# Reading side-chain replacements in a nanobody interface

The target is a bacterial nucleotidyltransferase domain-containing protein.

Target sequence: MALEAPIDIDPRDWADVLRILREQMPGLEVWAFGSHARRAAKPYSDLDLALRTRQPLTLAQLASITDAFETSDLSIRVDVVDWAATSEAFRRIIERDRVVVQAAA

Starting nanobody: QVQLVESGGGLVQAGGSLRLSCAASGRLPSNPMFGWFRQAPGKEREFVAVVNWETGSTDYAHSVKGRFTISRDNAKNTVYLQMNSLKPEDTAVYYCAVSFITDGGPVRLYWGQGTQVTVSS

A model of the two together, with the target as the first chain:
């Protein structure tokens, strides 16, 4: 268990993010990118997560993970990107700033 | 920006049929996924059916497979759920949902208001 977040995030929010990812996307590599990963987040900046999927998420999977974030005690909103469904151009943007927040298993 | 309006719910006897409609308004980006979910009182919302708008590919929850059919009408920006051989356990509020990728890459998921389906024994 990481004692400090590898990104710019409130420690309480970090704990909830890790729990949700472990529950919803066990074993899936997940990257943070954008302002939190660059340590340039402003108050209430959205957390951007890239889910390193091999196949596009199903609608059921999307509903489950978005509901988990929406119903949590997070102080910030979380945007998810489905890597398998993302353009090459946007993948390059993600890769530029990426920080691994959940390792593949 | 996208709005979903469900219709077609109501009261029906077991063994009967209903057809739900979900009309989408607003701009639909490329490759949306449309689906139906349902929520019975005191239960979590559960997946029912999905159609990929671009490909027409469908999938169903095991509990409804063979009884329910999802379809789309491109001209009306509408998806349908044909529900046959209805059972009392199908009683729920049915929600339409759409997911799509925004210009910035994040996935968005929008929900309709829900329509009540009640199946009497």
């Amino acid at each position: 268990m990481a004692l400090e977040a590898p990104i710019d995030i409130d420690p309480r929010d970090w704990a909830d993010v890790l729990r949700i990812l472990r529950e919803q996307m066990p074993g899936l590599e997940v990257w943070a990118f954008g302002s939190h990963a660059r340590r340039a987040a402003k108050p209430y900046s959205d957390l951007d997560l890239a889910l390193r999927t091999r196949q596009p998420l199903t609608l059921a999977q999307l509903a489950s993970i978005t509901d988990a974030f929406e119903t949590s005690d997070l102080s910030i909103r979380v945007d998810v990107v489905d890597w398998a469904a993302t353009s090459e151009a946007f993948r390059r943007i993600i890769e530029r700033d990426r920080v691994v927040v959940q390792a593949a298993a | 920006q996208v709005q979903l309006v469900e219709s077609g719910g109501g009261l029906v006897q077991a063994g009967g049929s209903l057809r739900l409609s979900c009309a989408a308004s607003g701009r639909l980006p490329s490759n949306p996924m449309f689906g139906w979910f349902r929520q019975a009182p005191g239960k979590e919302r559960e997946f029912v059916a999905v159609v990929n708008w671009e490909t027409g590919s469908t999938d169903y929850a095991h509990s409804v497979k063979g009884r329910f059919t999802i379809s789309r009408d491109n001209a009306k920006n509408t998806v349908y759920l044909q529900m046959n051989s209805l059972k009392p356990e199908d009683t729920a509020v049915y929600y339409c949902a759409v997911s799509f990728i925004t210009d910035g890459g994040p996935v968005r998921l929008y929900w309709g208001q829900g329509t009540q389906v009640t199946v009497s024994s």

Every structure and binding outcome here is a prediction from a modeled interface, not a measurement.

## Round 1: A97Q/V107P

Does the A97Q/V107P variant outperform the starting design? No, its predicted binding is far worse.

In the binder's CDR3 loop, Ala97 has no steady contact, while Val107 rests against target Leu62 and forms a backbone hydrogen bond with target Val80. Proline lacks a backbone NH and could disrupt that pairing, but the variant cannot be placed reliably, so the cause is uncertain. The starting design remains the running best.

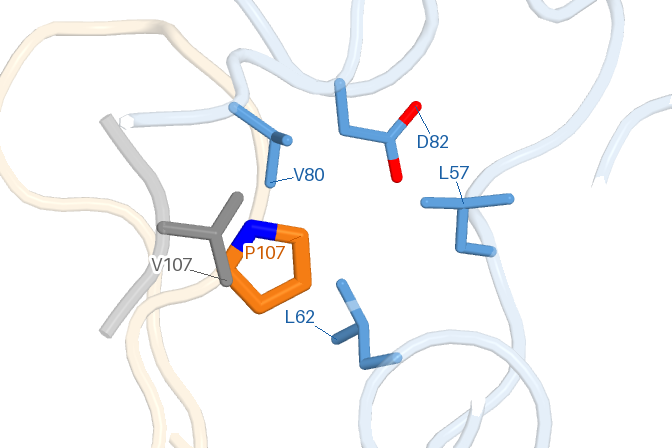
V107P is overlaid on the earlier pose, with the old side chain gray, the new one orange, and target Leu57, Leu62, Val80 and Asp82 blue. Throughout, dashed lines are the polar contacts of just the one model drawn; only those that persist from model to model count as bonds in the text.

## Round 2: V50F

What happens to binding if we introduce V50F? It is predicted to decrease sharply.

Val50 in the binder's CDR2 sits against target Leu59. With phenylalanine there, no dependable binding arrangement emerges, suggesting that the ring is too large for the space. Valine stays.

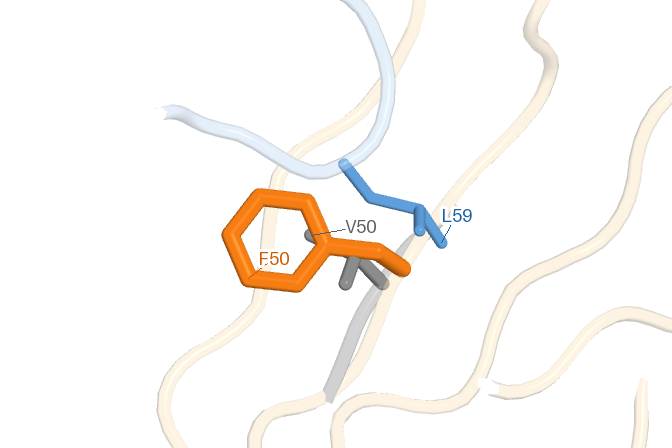
V50F is shown with target Leu59.

## Round 3: F34M/R108H

Is there any binding benefit from F34M/R108H? Neither benefit nor harm is predicted.

Binder position 34, in CDR1, only grazes target Leu59 either way. In CDR3, histidine gives up Arg108's salt bridge to target Asp79, while Gly104 gains a backbone hydrogen bond with target Ser87, which may compensate. Neither replacement is kept.

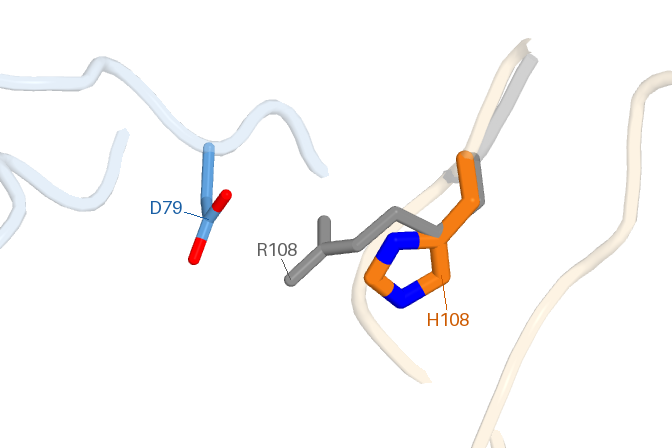
R108H is shown with target Asp79.

## Round 4: V50W/G105M

Does V50W/G105M outperform the running best? No, it is predicted to underperform badly.

Binder Val50 lies against target Leu59, and Gly105 in CDR3 skims target Val80, Val81 and Phe90. The variant has no reliable placement and is dropped. Crowding at position 50 would fit round 2, though methionine may also contribute.

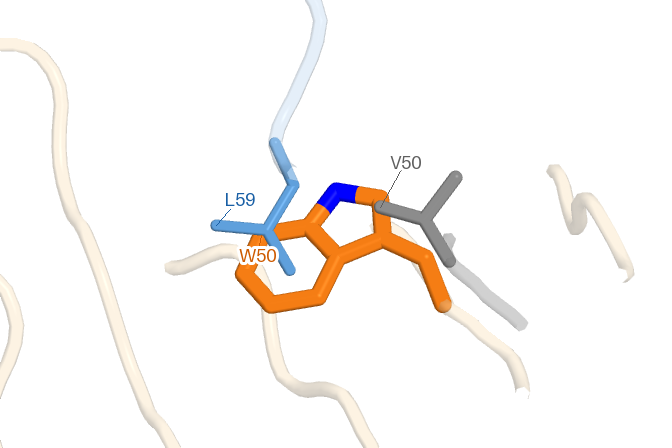
V50W is shown with target Leu59.

## Round 5: G104Q/G105L

Suppose we introduce G104Q/G105L: how does binding respond? Predicted binding falls steeply.

Binder Gln104 brushes target Phe90 just as glycine does, and Leu105 loses the faint contacts of Gly105. Such small contact changes hardly explain the drop. Glycine allows backbone angles that other residues resist, so the loop may be strained. Both replacements are discarded.

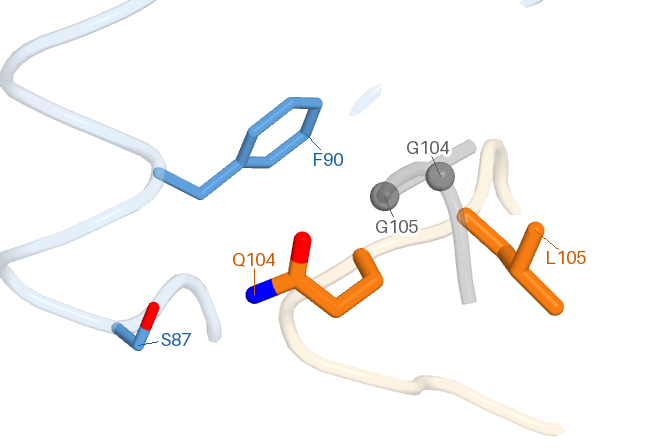
G104Q/G105L is shown with target Ser87 and Phe90.

## Round 6: F34M

Does F34M alone bring any benefit? No, predicted binding is about the same.

Either side chain makes only glancing contact with target Leu59, and the binder keeps Phe34. This also suggests that R108H, its partner in round 3, costs little.

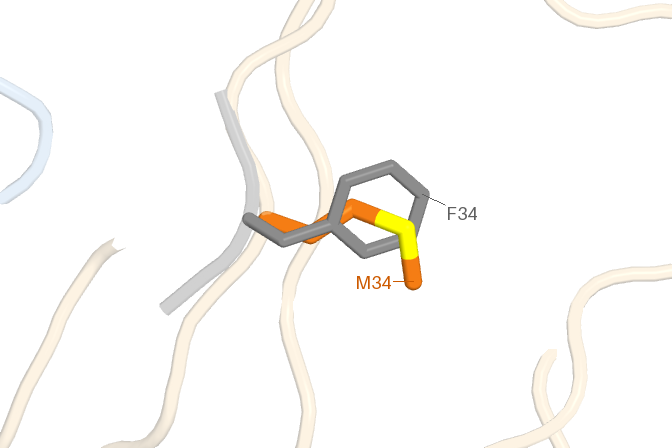
F34M is shown, with no target residue close enough to draw.

## Round 7: G104F/G105F

Does G104F/G105F beat the running best? No, it falls far behind in predicted binding.

Both binder glycines lightly touch target Phe90, so added rings might seem able to stack there. Instead, no convincing complex emerges, perhaps because the loop cannot accommodate them. The glycines stay.

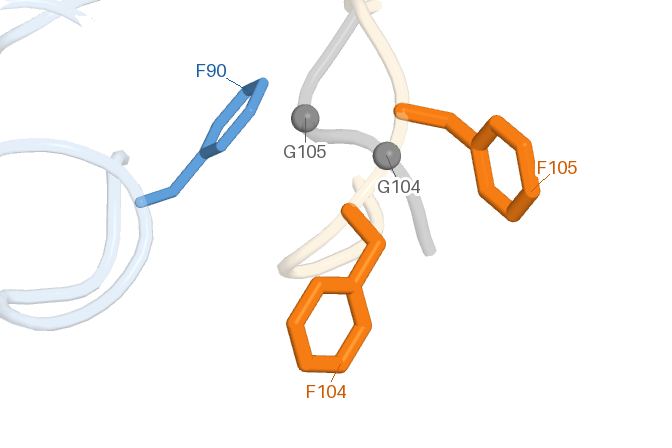
G104F/G105F is shown with target Phe90.

## Round 8: P106F

What happens when we introduce P106F? Predicted binding increases.

Pro106 in the binder's CDR3 lies against target Asp79 and Val81. Phenylalanine holds those contacts and also reaches target Phe33, Asp48 and Phe90. Its ring probably fills a partly aromatic space that proline leaves open. This variant becomes the running best.

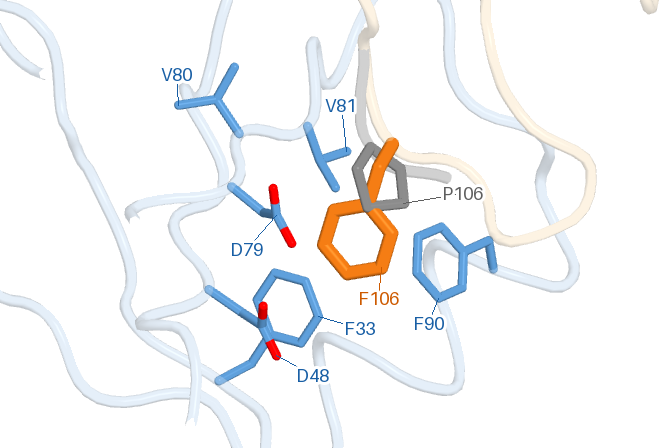
P106F is shown with target Phe33, Asp48, Asp79, Val80, Val81 and Phe90.

## Round 9: G104S/V107A

Is anything gained from G104S/V107A? Yes, there is a predicted binding benefit.

Binder Ser104, like glycine, just grazes target Phe90. Ala107 loses valine's packing against target Val80 but preserves the backbone hydrogen bond to it and the contact with target Leu62. Binder Leu109 now reaches that leucine too. The smaller alanine may let the loop settle, although neither replacement is tested alone. Both are carried forward.

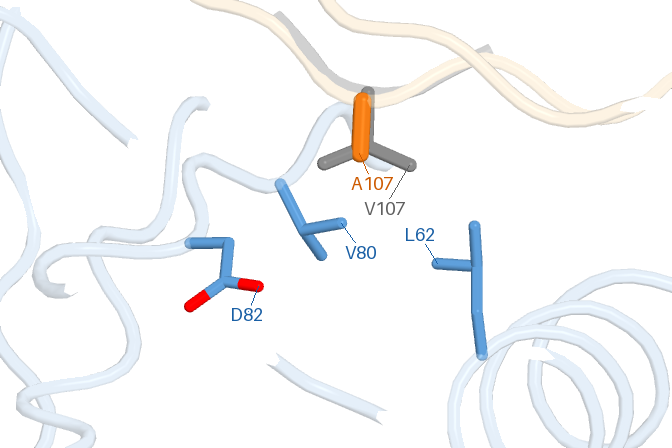
V107A is shown with target Leu62, Val80 and Asp82.

## Round 10: S104N

Does S104N outperform the running best? No, they are predicted to perform alike.

Both small polar side chains merely brush target Phe90, and asparagine finds no new partner. The binder keeps Ser104.

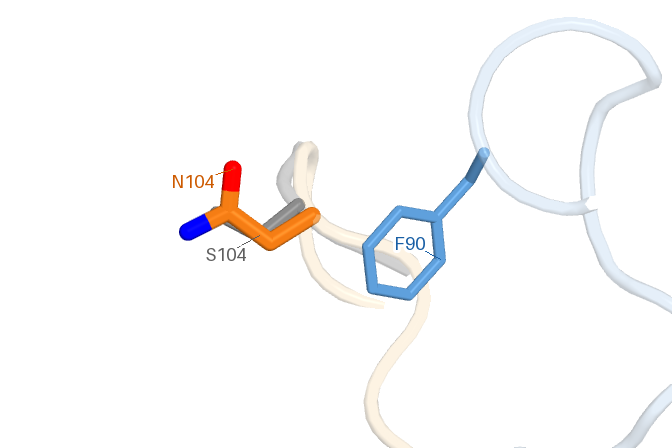
S104N is shown with target Phe90.

## Round 11: S99Q/R108Q

If we introduce S99Q/R108Q, what happens to binding? It is predicted to drop greatly.

Ser99 in the binder's CDR3 skims target Leu59 and Leu62. Glutamine presses against both and hydrogen-bonds to the target backbone at Leu57 and Leu59. Binder Gln108, meanwhile, loses the salt bridge to target Asp79 and only grazes target Leu62. Round 3 tolerates losing that bridge, so the contacts do not fully explain this result. The pair is dropped.

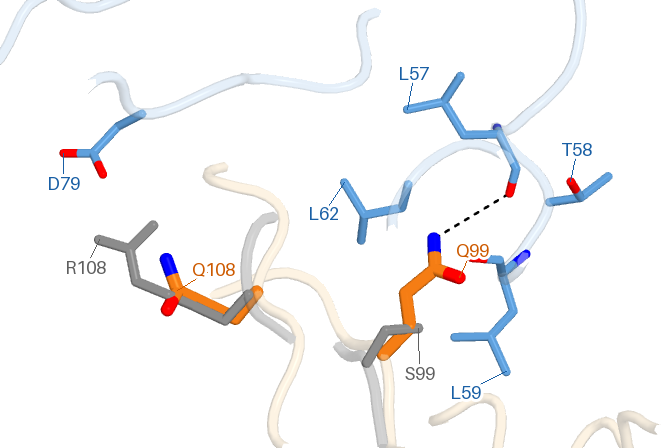
S99Q/R108Q is shown with target Leu57, Thr58, Leu59, Leu62 and Asp79.

## Round 12: G35S/G105I

Any binding benefit from G35S/G105I? None: it is a large predicted liability.

Gly35 in the binder's CDR1 lightly touches target Leu59, while Gly105 skims target Val81, Thr86 and Phe90. The variant cannot be positioned with confidence and is set aside. Either site may lack room for a side chain.

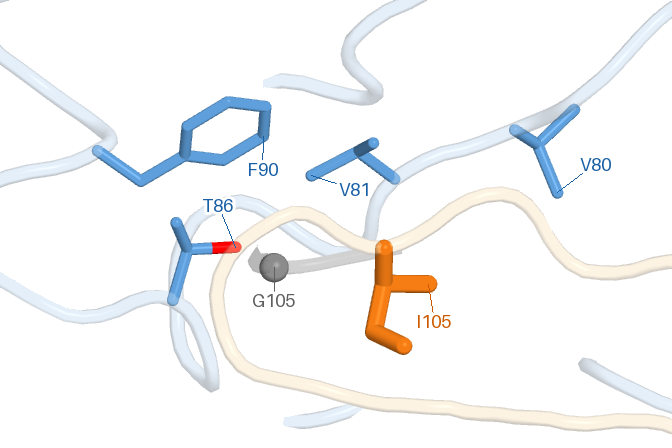
G105I is shown with target Val80, Val81, Thr86 and Phe90.

## Round 13: I101K/F106H

Does I101K/F106H do better than the running best? No, its modeled binding is much weaker.

In the binder's CDR3, Lys101 retains isoleucine's contact with target Ala85 and adds target Asp82. Binder His106 still meets target Asp79 and Val81 and hydrogen-bonds to target Asp48, but loses target Phe33 and Phe90. Elsewhere, binder Arg45 gains a salt bridge to target Asp67, and binder Ser104 settles against target Phe90. The lost aromatic packing may outweigh these gains, or lysine may be costly to shield from water. Neither replacement is kept.

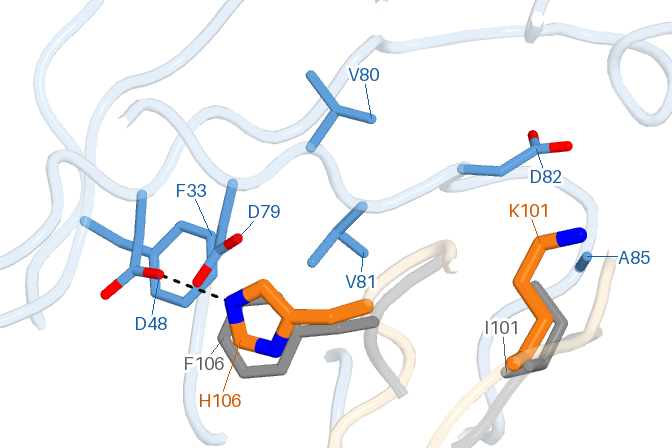
I101K/F106H is shown with target Phe33, Asp48, Asp79, Val80, Val81, Asp82 and Ala85.

## Round 14: M33R/L109I

What does introducing M33R/L109I do to binding? It is predicted to increase.

Met33 in the binder's CDR1 only grazes target Leu59, whereas arginine, a long hydrogen-bond donor, reaches the backbone of target Leu57. In CDR3, Ile109 keeps leucine's contacts with target Leu62 and Ala63 and adds Thr66 along the target helix. Either change could account for the gain, and both join the running best.

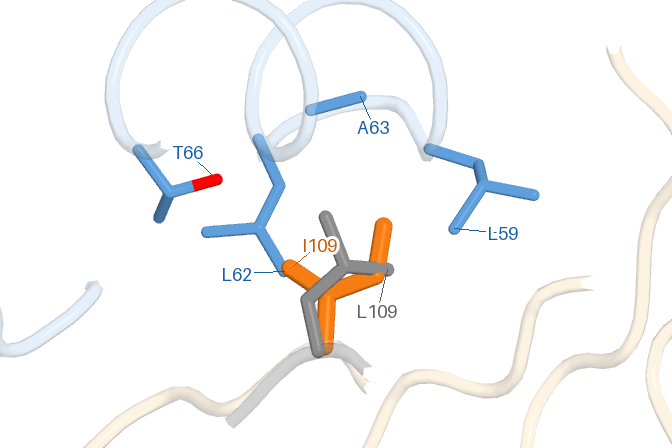
L109I is shown with target Leu59, Leu62, Ala63 and Thr66.

## Round 15: S99I/G105I

Does S99I/G105I offer any benefit? No, it carries a heavy predicted cost.

Binder Ile99 trades serine's faint contacts for packing against target Ala63. Binder Ile105 meets target Phe90 but loses the backbone hydrogen bond that Gly105 by now makes to target Thr86. The whole binder shifts: its Arg33 loses the bond to target Leu57, and its Phe37 leaves target Leu59 and Ala60. New contacts with target Leu59, Asp67 and Glu70 apparently cannot compensate, and the pair is discarded.

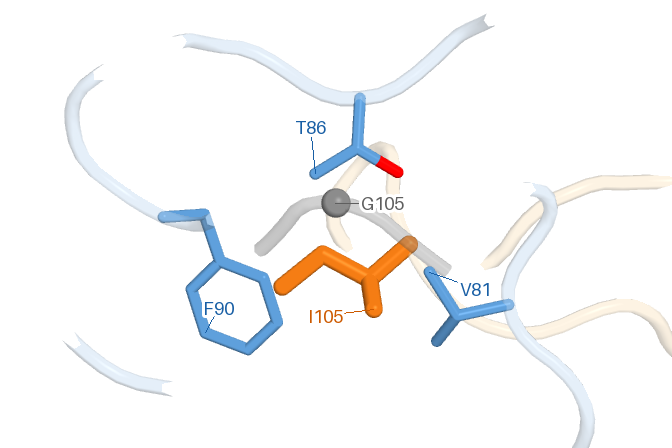
G105I is shown with target Val81, Thr86 and Phe90.

## Round 16: G35F/R108Y

Does G35F/R108Y outperform the running best? No, it is predicted to bind far less well.

Rings replace both binder Gly35, beside target Leu59, and the arginine paired with target Asp79. Crowding is plausible, but no trustworthy structure emerges to show it. The running best stands.

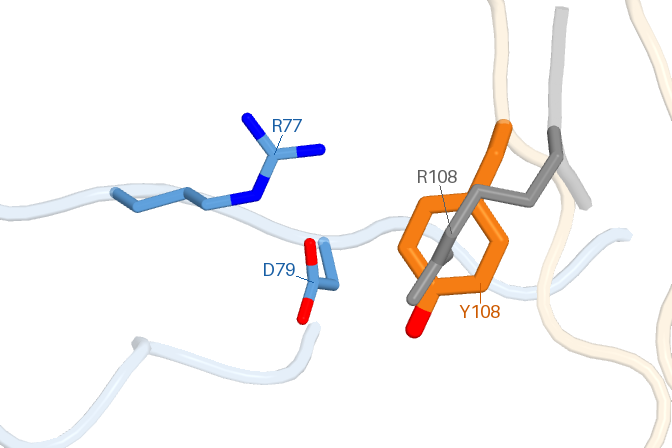
R108Y is shown with target Arg77 and Asp79.

## Round 17: N31G

How does binding change if we introduce N31G? Predicted binding stays about where it is.

Neither residue makes steady contact with the target from this CDR1 position, which probably explains the indifference. The binder keeps Asn31.

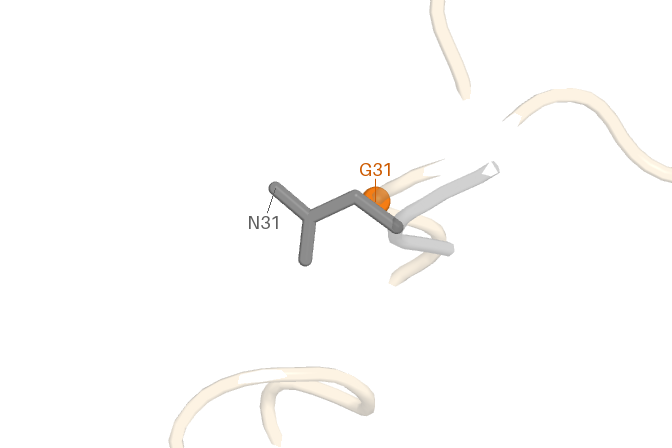
N31G is shown, with no target residue near enough to draw.

## Round 18: R33L/S104Y

Is there a benefit from R33L/S104Y? None: it is a predicted liability.

Binder Leu33 cannot make arginine's hydrogen bond to target Leu57 and only brushes target Leu59. Binder Tyr104 gains packing against target Phe90, but neighboring Gly105 loses its bond to target Thr86. Either lost bond could matter, and neither replacement is kept.

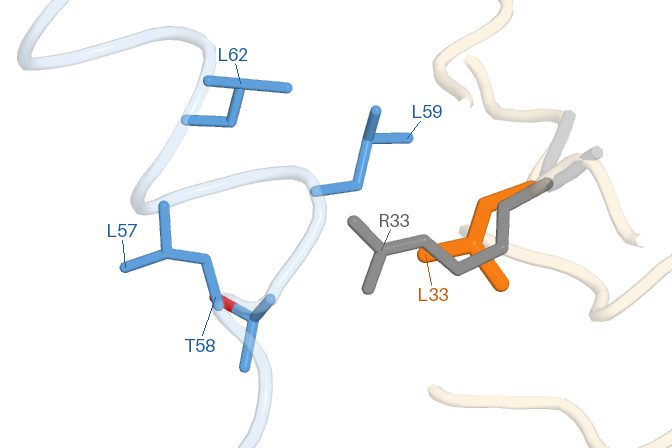
R33L is shown with target Leu57, Thr58, Leu59 and Leu62.

## What the predictions favor

The overall best design comes from round 14. It carries M33R/G104S/P106F/V107A/L109I, has a confidently modeled interface, and is predicted to bind far better than the start.

Final sequence: QVQLVESGGGLVQAGGSLRLSCAASGRLPSNPRFGWFRQAPGKEREFVAVVNWETGSTDYAHSVKGRFTISRDNAKNTVYLQMNSLKPEDTAVYYCAVSFITDSGFARIYWGQGTQVTVSS

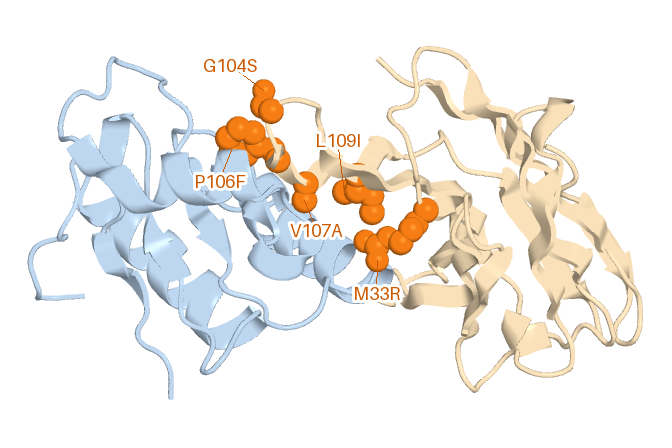
The final complex shows the target in pale blue and the binder in pale orange, with side chains that differ from the start as orange spheres.

The predictions favor hydrophobic cover over the target helix from Leu59 to Thr66, supplied by binder framework residues Phe37, Phe47 and Trp111 together with Val50 and Ile109. Binder Ile101 adds contact with target Ala85.

The clearest preference is phenylalanine at binder position 106, reaching target Phe33 and Phe90. Beside it, a small residue at 107 preserves backbone pairing with target Val80. Ala107, like Ser104, Arg33 and Ile109, shows its benefit only as part of a pair.

Polar links join binder Arg33 to the backbone of target Leu57, binder Gly105 to target Thr86, and binder Arg45 and Arg108 to target Asp67 and Asp79, respectively. Histidine also appears tolerated at 108.

The predictions argue against aromatic bulk at binder position 50. They also favor leaving binder Gly35, Ser99 and Gly105 alone: every variant replacing one fares far worse, although each also carries a second replacement.